The surface this nanobody covers on the bacterial ribonuclease VapC is mostly helical, with loop residues at its edges. It combines a hydrophobic patch of leucine, tryptophan and proline side chains with polar groups, including a glutamine, an aspartate and several arginines.

Target sequence: MKYLLDTVVVSEPARPAPDPRAIAWLAAQSPYDLAISALTVGEIQKGIALLPSGRRRTGLEAWLANDLPRQFTGRLLAVDEAVARAWGRLSAAEQRRGRPVPVIDGLLLGTAQVHDLALVTRNEAHFAGRGVPLVNPYSH

Starting binder sequence: QVQLVESGGGLVQPRGSLRLSCAASGFTLGFPIKSWYRQAPGKEREMVSTIDIIDLSINYSDSVKGRFTISRDNAKNTVYLHMNSLKPEDTAVYYCNARGGDISPWGQGTQVTVSS

Folding the sequences together gives this model.
Amino acid sequence: MKYLLDTVVVSEPARPAPDPRAIAWLAAQSPYDLAISALTVGEIQKGIALLPSGRRRTGLEAWLANDLPRQFTGRLLAVDEAVARAWGRLSAAEQRRGRPVPVIDGLLLGTAQVHDLALVTRNEAHFAGRGVPLVNPYSH
Amino acid sequence: QVQLVESGGGLVQPRGSLRLSCAASGFTLGFPIKSWYRQAPGKEREMVSTIDIIDLSINYSDSVKGRFTISRDNAKNTVYLHMNSLKPEDTAVYYCNARGGDISPWGQGTQVTVSS
């Protein structure tokens, strides 16, 4: 397990016109190297719940219920006590540096620290210098 | 890396039936469109059928409509091509692929031969 994917990256293949750099990066990885946070599941669920009723919404609900858990068996990471403690330490350190981090972003960084993961994100500048290795599959 | 492996080809009599399998491995999440193609000797590779596993849409080429059926086994992450009423002109190497080759290279395929 090497990489924590953010919502933008894990959702890229399902977009109408996916970025080929992100697609190629994802396709090259071992599935055992990829992880997601429970927060990412929540963000995906929110996005689906905002869709109008229809065939696409129904398909995405089934995909989230069945395909996503199967693909990330043992690598769908909870926001547990260890992650919360890591978040508290990171959040305080960033606040003392005058760079407060939004709670959700701080919890993702905490998750990456606890599990010794690189955060895979399009928004590299937002996370840079916060103590977590980054991969930006869109910048290649 | 994402790979799609074809199986289930063979020799069959005219009007016979065959079931091809497409097994996916690697990170396949978010690659919802699966496709069957075929290539006869001396001809270009042509689309046979597609399935989008999210919006549940299915397409067939005109040459196979009513005879071939594409389906998915959610439990095994496997896509099937059920071929019925086979004709000698269905003789080809059959390939499955995600997004028309954009995500993974073409595999070796599975040979289907319908005796004339």

Numbering runs sequentially along each chain, with no antibody scheme. Every structure and outcome here comes from a computer prediction, and none is measured in an experiment. Each round makes substitutions in the template, the best binder so far.

The starting design meets VapC mainly through its CDR1 loop, with support from CDR2 and CDR3. Its framework also takes part, with a salt bridge from Arg72 to target Asp67.

## Round 1: positions 26 and 29

Q: In CDR1, Gly26 grazes target Pro31 and Gln71, while Leu29 nestles against target Trp63, Asp67, Leu68, Gln71 and Phe72. What happens with isoleucine in place of Gly26 and tryptophan in place of Leu29?

A: The variant scores below the template and has no reliable modelled pose. Tryptophan may be too bulky here, but its effect cannot be separated from the loss of glycine.

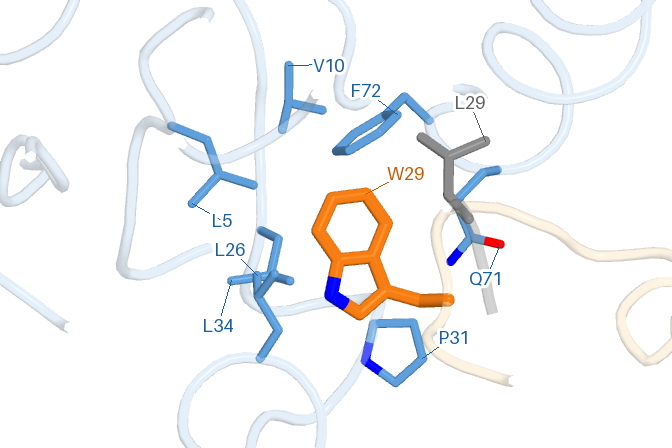
Tryptophan (new, orange) in place of Leu29 (old, gray), with target residues including Leu26, Gln71 and Phe72 in blue. Each close-up shows one of several predicted models, with close polar atoms joined by dashes; some don't hold up in repeat predictions, and the text doesn't count them.

## Round 2: positions 26 and 29

Q: Both of these binder residues lie beside target Gln71. How does the design fare with alanine in place of Gly26 and isoleucine in place of Leu29?

A: The pair is predicted to weaken binding, and the binder's placement is uncertain. Both substitutions restrict backbone freedom, which might disturb this version of the loop.

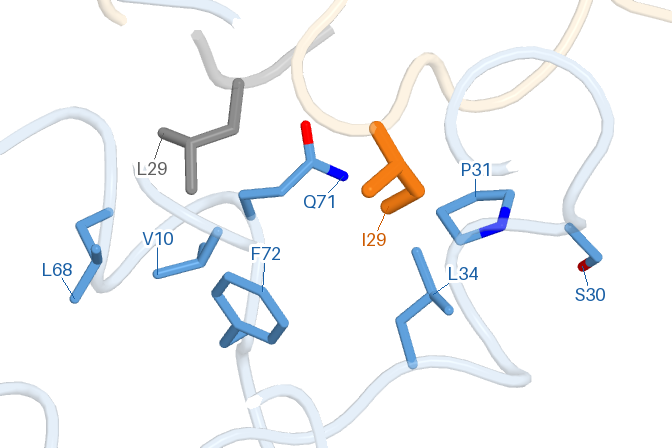
Isoleucine in place of Leu29, overlaid on the template's pose near target Leu68, Gln71 and Phe72.

## Round 3: position 32

Q: Pro32 in CDR1 makes only glancing contact with target Pro13. What does glutamate in place of Pro32 do?

A: It scores below the template. No dependable pose emerges, so contacts cannot explain the result, though a negative charge may be unwelcome here.

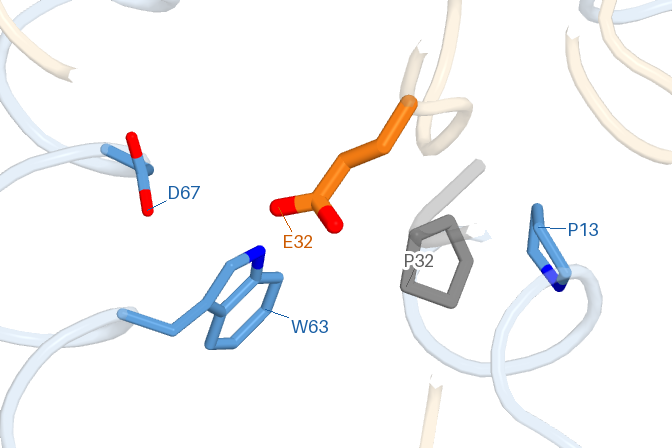
Glutamate in place of Pro32, overlaid on the template's pose near target Pro13, Trp63 and Asp67.

## Round 4: positions 27 and 55

Q: Phe27 in CDR1 rests against target Leu26, Leu34, Gln71 and Phe72, and Asp55 in CDR2 brushes target Arg55 and Arg56. What follows from asparagine in place of Phe27 and glutamine in place of Asp55?

A: Predicted binding weakens, and the complex is not modelled with confidence. A small polar amide is plausibly a poor partner for those leucines, and removing a negative charge near two arginines could also cost something.

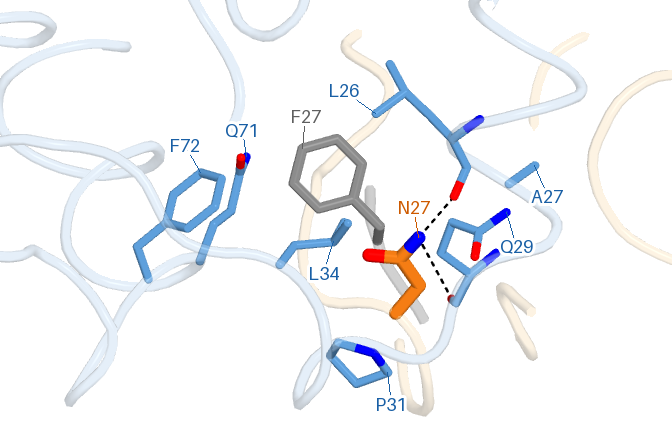
Asparagine in place of Phe27, with target Leu26, Leu34, Gln71 and Phe72.

## Round 5: positions 29 and 103

Q: Binder Leu29 sits in the patch around target Trp63 and Leu68, and Ile103 in CDR3 touches target Ile23. How do lysine in place of Leu29 and alanine in place of Ile103 perform?

A: Together they score below the template, with no trustworthy pose. Burying a charge and shortening a hydrophobic side chain are both possible causes.

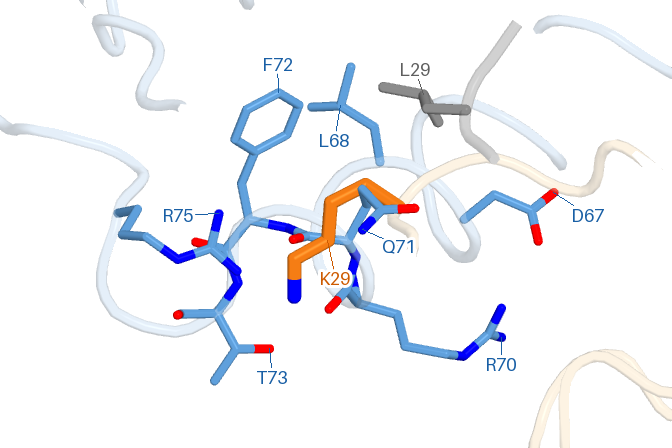
Lysine in place of Leu29, overlaid on the template's pose near target Asp67, Leu68 and Gln71.

## Round 6: positions 31 and 54

Q: Phe31 in CDR1 leans on target Ile23, and Ile54 in CDR2 lies against target Gly59, Leu60 and Trp63. What comes of valine in place of Phe31 and tyrosine in place of Ile54?

A: The combination is predicted to weaken binding and leaves the pose unsettled. Valine may not reach as far as the ring it replaces, or tyrosine may crowd the target helix.

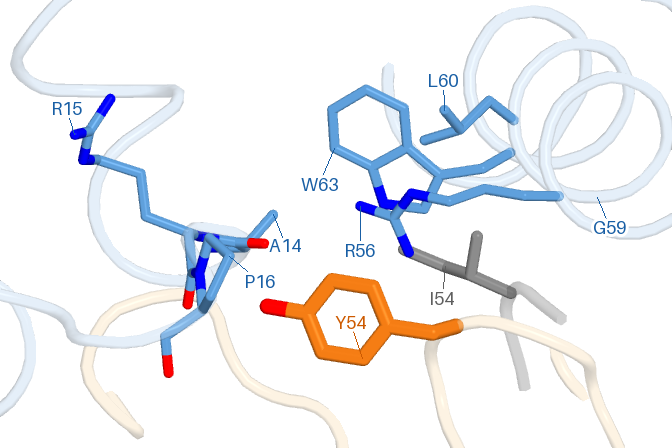
Tyrosine in place of Ile54, overlaid on the template's pose near target Gly59, Leu60 and Trp63.

## Round 7: positions 31 and 99

Q: Binder Phe31 contacts target Ile23, and Arg99 in CDR3 contacts target Pro18. What about valine in place of Phe31 with glutamate in place of Arg99?

A: This variant scores below the template and cannot be placed reliably. It shares valine with round 6, but neither round tests that substitution alone.

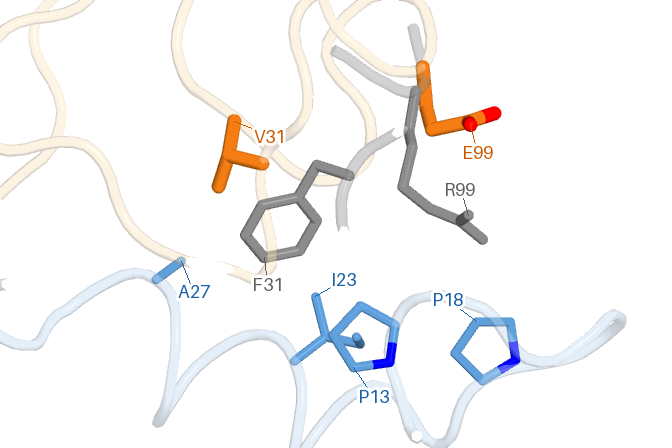
Valine in place of Phe31 and glutamate in place of Arg99, overlaid on the template's pose near target Pro18 and Ile23.

## Round 8: positions 28 and 99

Q: Thr28 in CDR1 hydrogen-bonds to target Gln71 through both backbone and side chain, while binder Arg99 meets target Pro18. What is the effect of asparagine in place of Thr28 and leucine in place of Arg99?

A: Binding is expected to weaken, so the starting design remains the template. Asparagine might not reproduce threonine's hydrogen-bond geometry, but there is no firm pose to check.

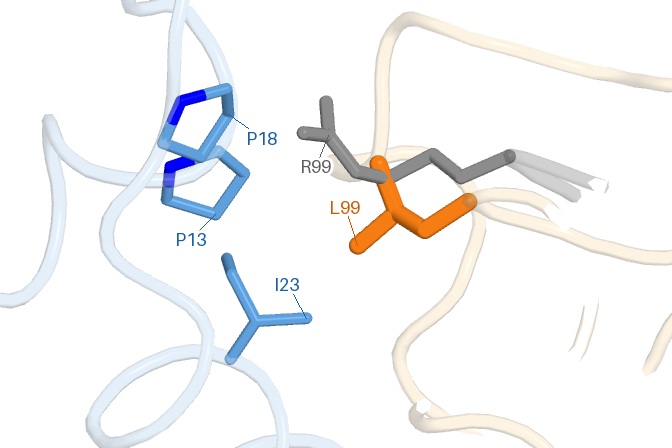
Leucine in place of Arg99, with target Pro13, Pro18 and Ile23.

## Round 9: positions 32 and 100

Q: Binder Pro32 skims target Pro13, and Gly100 in CDR3 has no consistent target contact. What happens with arginine in place of Pro32 and alanine in place of Gly100?

A: The variant scores far above the template, and both substitutions are carried forward. Arg32 hydrogen-bonds to the backbone of target Arg15, despite the like charge of target Arg56 nearby, while Ala100 just reaches target Ile23. The new bond is a likely contributor, although this round does not isolate it.

Elsewhere, binder Leu56 settles against target Arg55, Thr58 and Gly59. Binder Val2, Phe27 and Phe31 lose their packing with target Ala27, Phe72 and Ile23, respectively.

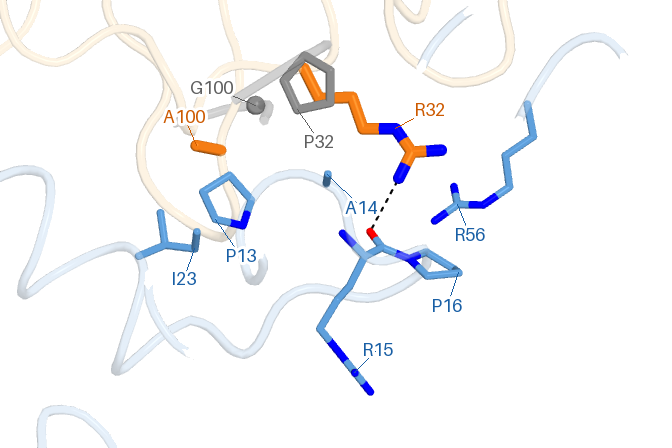
Arginine in place of Pro32 and alanine in place of Gly100, with target Arg15, Ile23 and Arg56.

## Round 10: position 56

Q: Leu56 in CDR2 now covers target Arg55, Thr58 and Gly59. How does glycine in place of Leu56 fare?

A: It scores below the template. Glycine keeps only a faint contact with target Arg55, suggesting that leucine's packing along the helix matters. New hydrogen bonds, from binder Arg32 to target Ala14 and from binder Asp55 to target Arg55, apparently do not compensate. A backbone bond between binder Gln1 and target Ala27 is also lost.

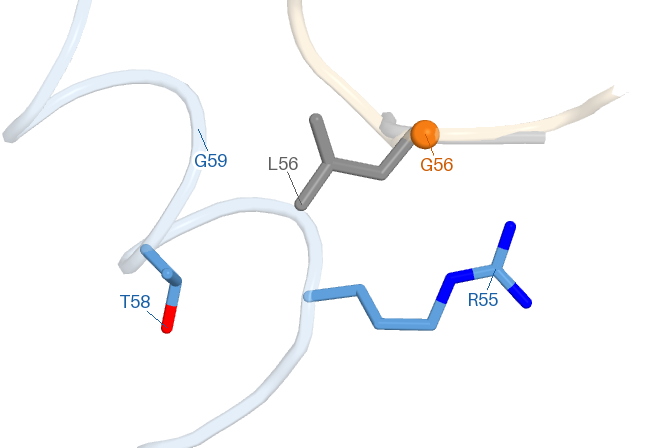
Glycine in place of Leu56, with target Arg55, Thr58 and Gly59.

## Round 11: position 30

Q: Gly30 in CDR1 has only a light contact with target Pro13. What does isoleucine in place of Gly30 do?

A: It is predicted to strengthen binding and joins the template. Ile30 fits against target Pro13, Leu26 and Ala27, probably covering hydrophobic surface that glycine leaves open. The gain comes despite losing the backbone bond between binder Gln1 and target Ala27.

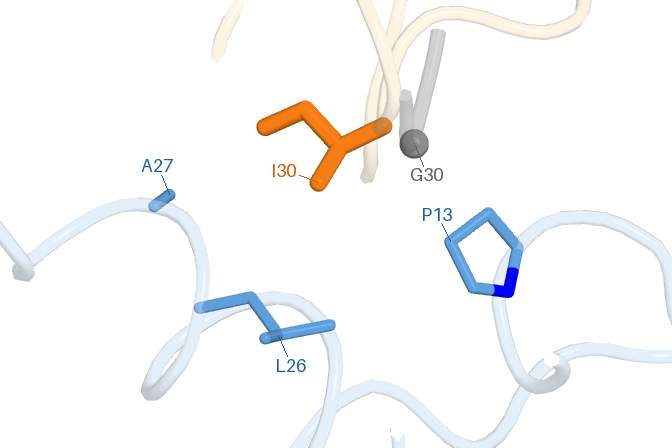
Isoleucine in place of Gly30, with target Pro13, Leu26 and Ala27.

## Round 12: positions 29 and 32

Q: Binder Leu29 touches target Trp63, Asp67, Leu68, Gln71 and Phe72, and binder Arg32 bonds to the backbone of target Arg15. What follows from valine in place of Leu29 and asparagine in place of Arg32?

A: The result scores far below the template. Val29 loses target Phe72 but keeps the other partners, and Asn32 bonds to the backbone of target Pro13 instead. Shorter reach at either position could be responsible.

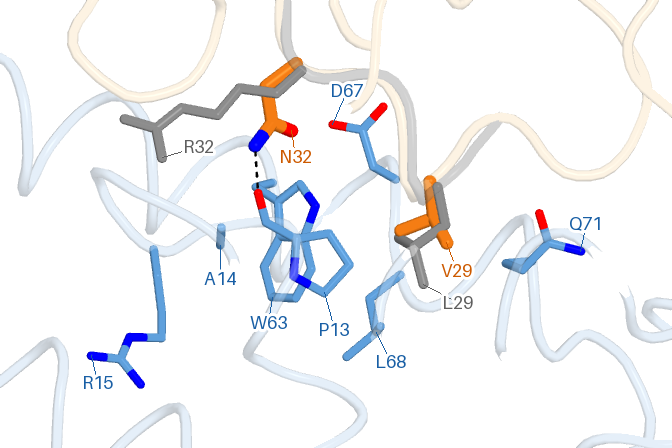
Valine in place of Leu29 and asparagine in place of Arg32, with target Pro13, Arg15, Trp63 and Leu68.

## Round 13: positions 32 and 57

Q: Binder Arg32 reaches the backbone of target Arg15, while Ser57 in CDR2 grazes target Arg55. How do proline in place of Arg32 and threonine in place of Ser57 perform?

A: They are predicted to weaken binding greatly. Pro32 rests on target Pro13 but cannot donate arginine's hydrogen bond, and Thr57 stays as peripheral as serine. Binder Phe27 regains target Phe72, while binder Asn74 loses target Asn66. Taken with rounds 9 and 12, this points to Arg32 as important, though it never changes alone.

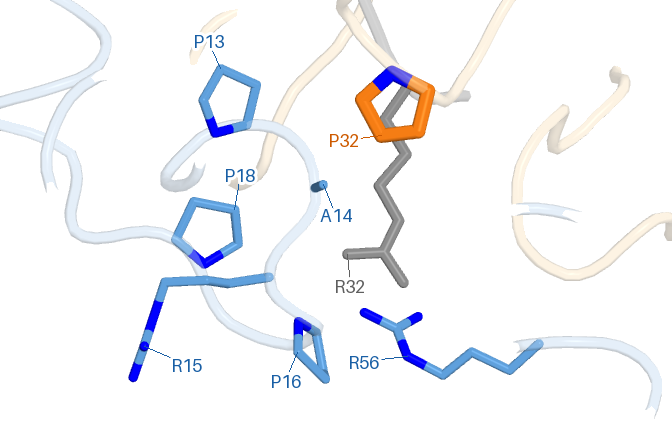
Proline in place of Arg32, with target Pro13, Arg15 and Arg56.

## Round 14: positions 27 and 29

Q: Binder Phe27 now lies against target Pro31, Leu34 and Gln71, and binder Leu29 against the patch that includes target Trp63 and Phe72. What comes of leucine in place of Phe27 and isoleucine in place of Leu29?

A: The variant scores above the template and replaces it. Leu27 contacts target Ala27 and Pro31. Ile29 gives up target Phe72, keeps the rest of the patch and adds a backbone hydrogen bond to target Gln71, so the pair may seat the loop better. Ile29 also appears in the lower-scoring variant of round 2, which suggests that the accompanying residues matter.

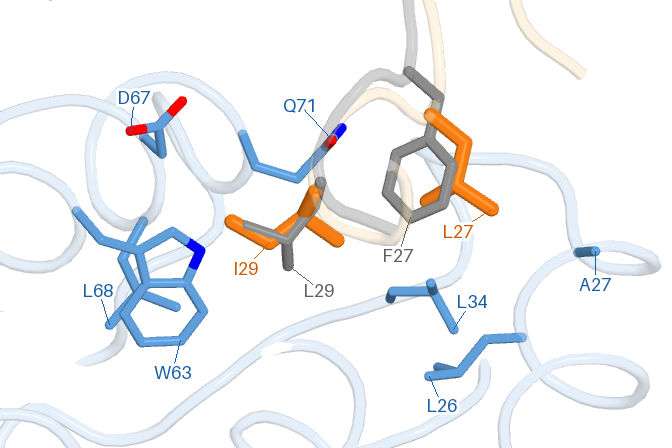
Leucine in place of Phe27 and isoleucine in place of Leu29, with target Ala27, Trp63, Leu68 and Gln71.

## Round 15: positions 30 and 56

Q: Binder Ile30 covers target Pro13, Leu26 and Ala27, and binder Leu56 covers target Arg55, Thr58 and Gly59. What about tryptophan in place of Ile30 with asparagine in place of Leu56?

A: Predicted binding weakens sharply. Trp30 loses target Ala27 but extends to target Leu5, Val10 and Phe72. Asn56 trades leucine's packing for a backbone hydrogen bond to target Arg55, and binder Gln1 regains its bond to target Ala27. The large ring may fit awkwardly despite its added contacts, or the lost packing at position 56 may dominate.

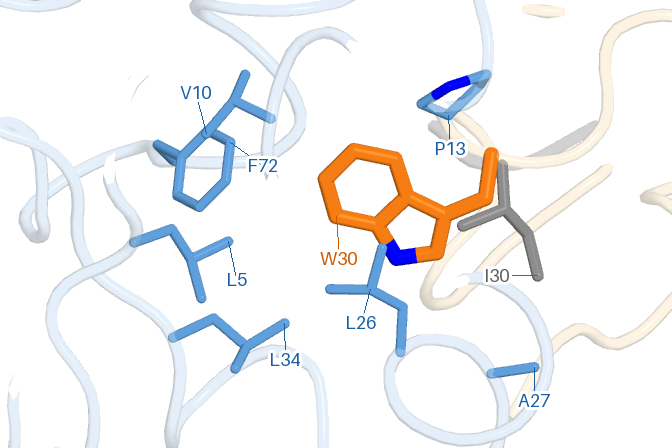
Tryptophan in place of Ile30, with target Leu5, Val10, Pro13, Leu26 and Phe72.

## Round 16: position 100

Q: Ala100 in CDR3 makes marginal contact with target Ile23. What is the effect of phenylalanine in place of Ala100?

A: It scores below the template, so alanine stays. The ring lies against target Pro18, Pro20 and Ile23, and these added contacts do not explain the drop.

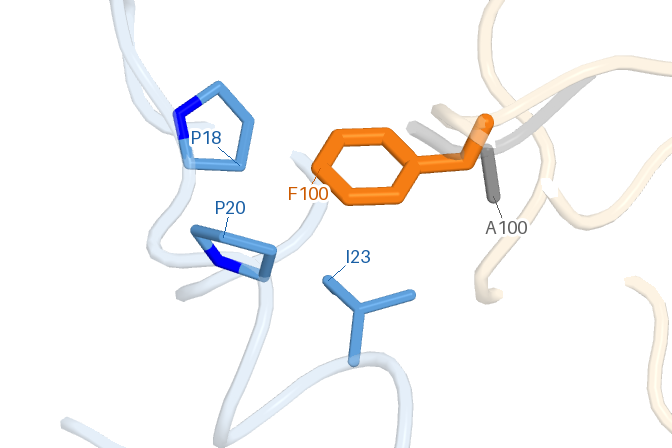
Phenylalanine in place of Ala100, with target Pro18, Pro20 and Ile23.

## What the predictions favor

The best design overall comes from round 14 and scores far above the start. It carries Leu27, Ile29, Ile30, Arg32 and Ala100, and its interface is modelled with confidence.

Final binder sequence: QVQLVESGGGLVQPRGSLRLSCAASGLTIIFRIKSWYRQAPGKEREMVSTIDIIDLSINYSDSVKGRFTISRDNAKNTVYLHMNSLKPEDTAVYYCNARAGDISPWGQGTQVTVSS

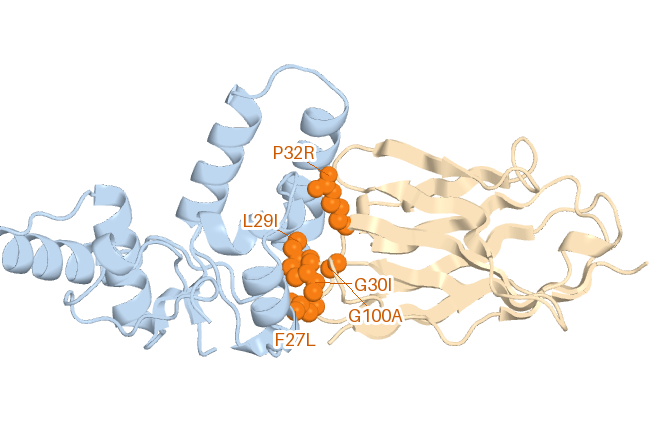
The final complex, with the target pale blue, the binder pale orange and the side chains that differ from the start as orange spheres.

The predictions favor medium-sized aliphatic side chains in CDR1: Leu27 against target Ala27 and Pro31, Ile29 against target Trp63 and Leu68, and Ile30 against target Pro13, Leu26 and Ala27. Backbone hydrogen bonds from binder positions 26, 28 and 29 tie this loop to target Gln71. Binder position 32 appears to need a long hydrogen-bond donor, with arginine reaching the backbone of target Arg15.

In CDR2, the predictions favor hydrophobic Ile54 and Leu56 along the helix that carries target Arg55 through Trp63. The framework adds contacts that no round tests, including the salt bridge from Arg72 to target Asp67 and contacts from Asn74 and Asn77 to target Arg70.

The clearest choices to avoid in the binder, each tested alone, are glutamate at 32, glycine at 56 and phenylalanine at 100. Paired substitutions also cast doubt on polar residues at 27, 29 and 56, large aromatic rings at 29, 30 and 54, and giving up Arg32. On this surface, touching more target residues does not by itself improve predicted binding.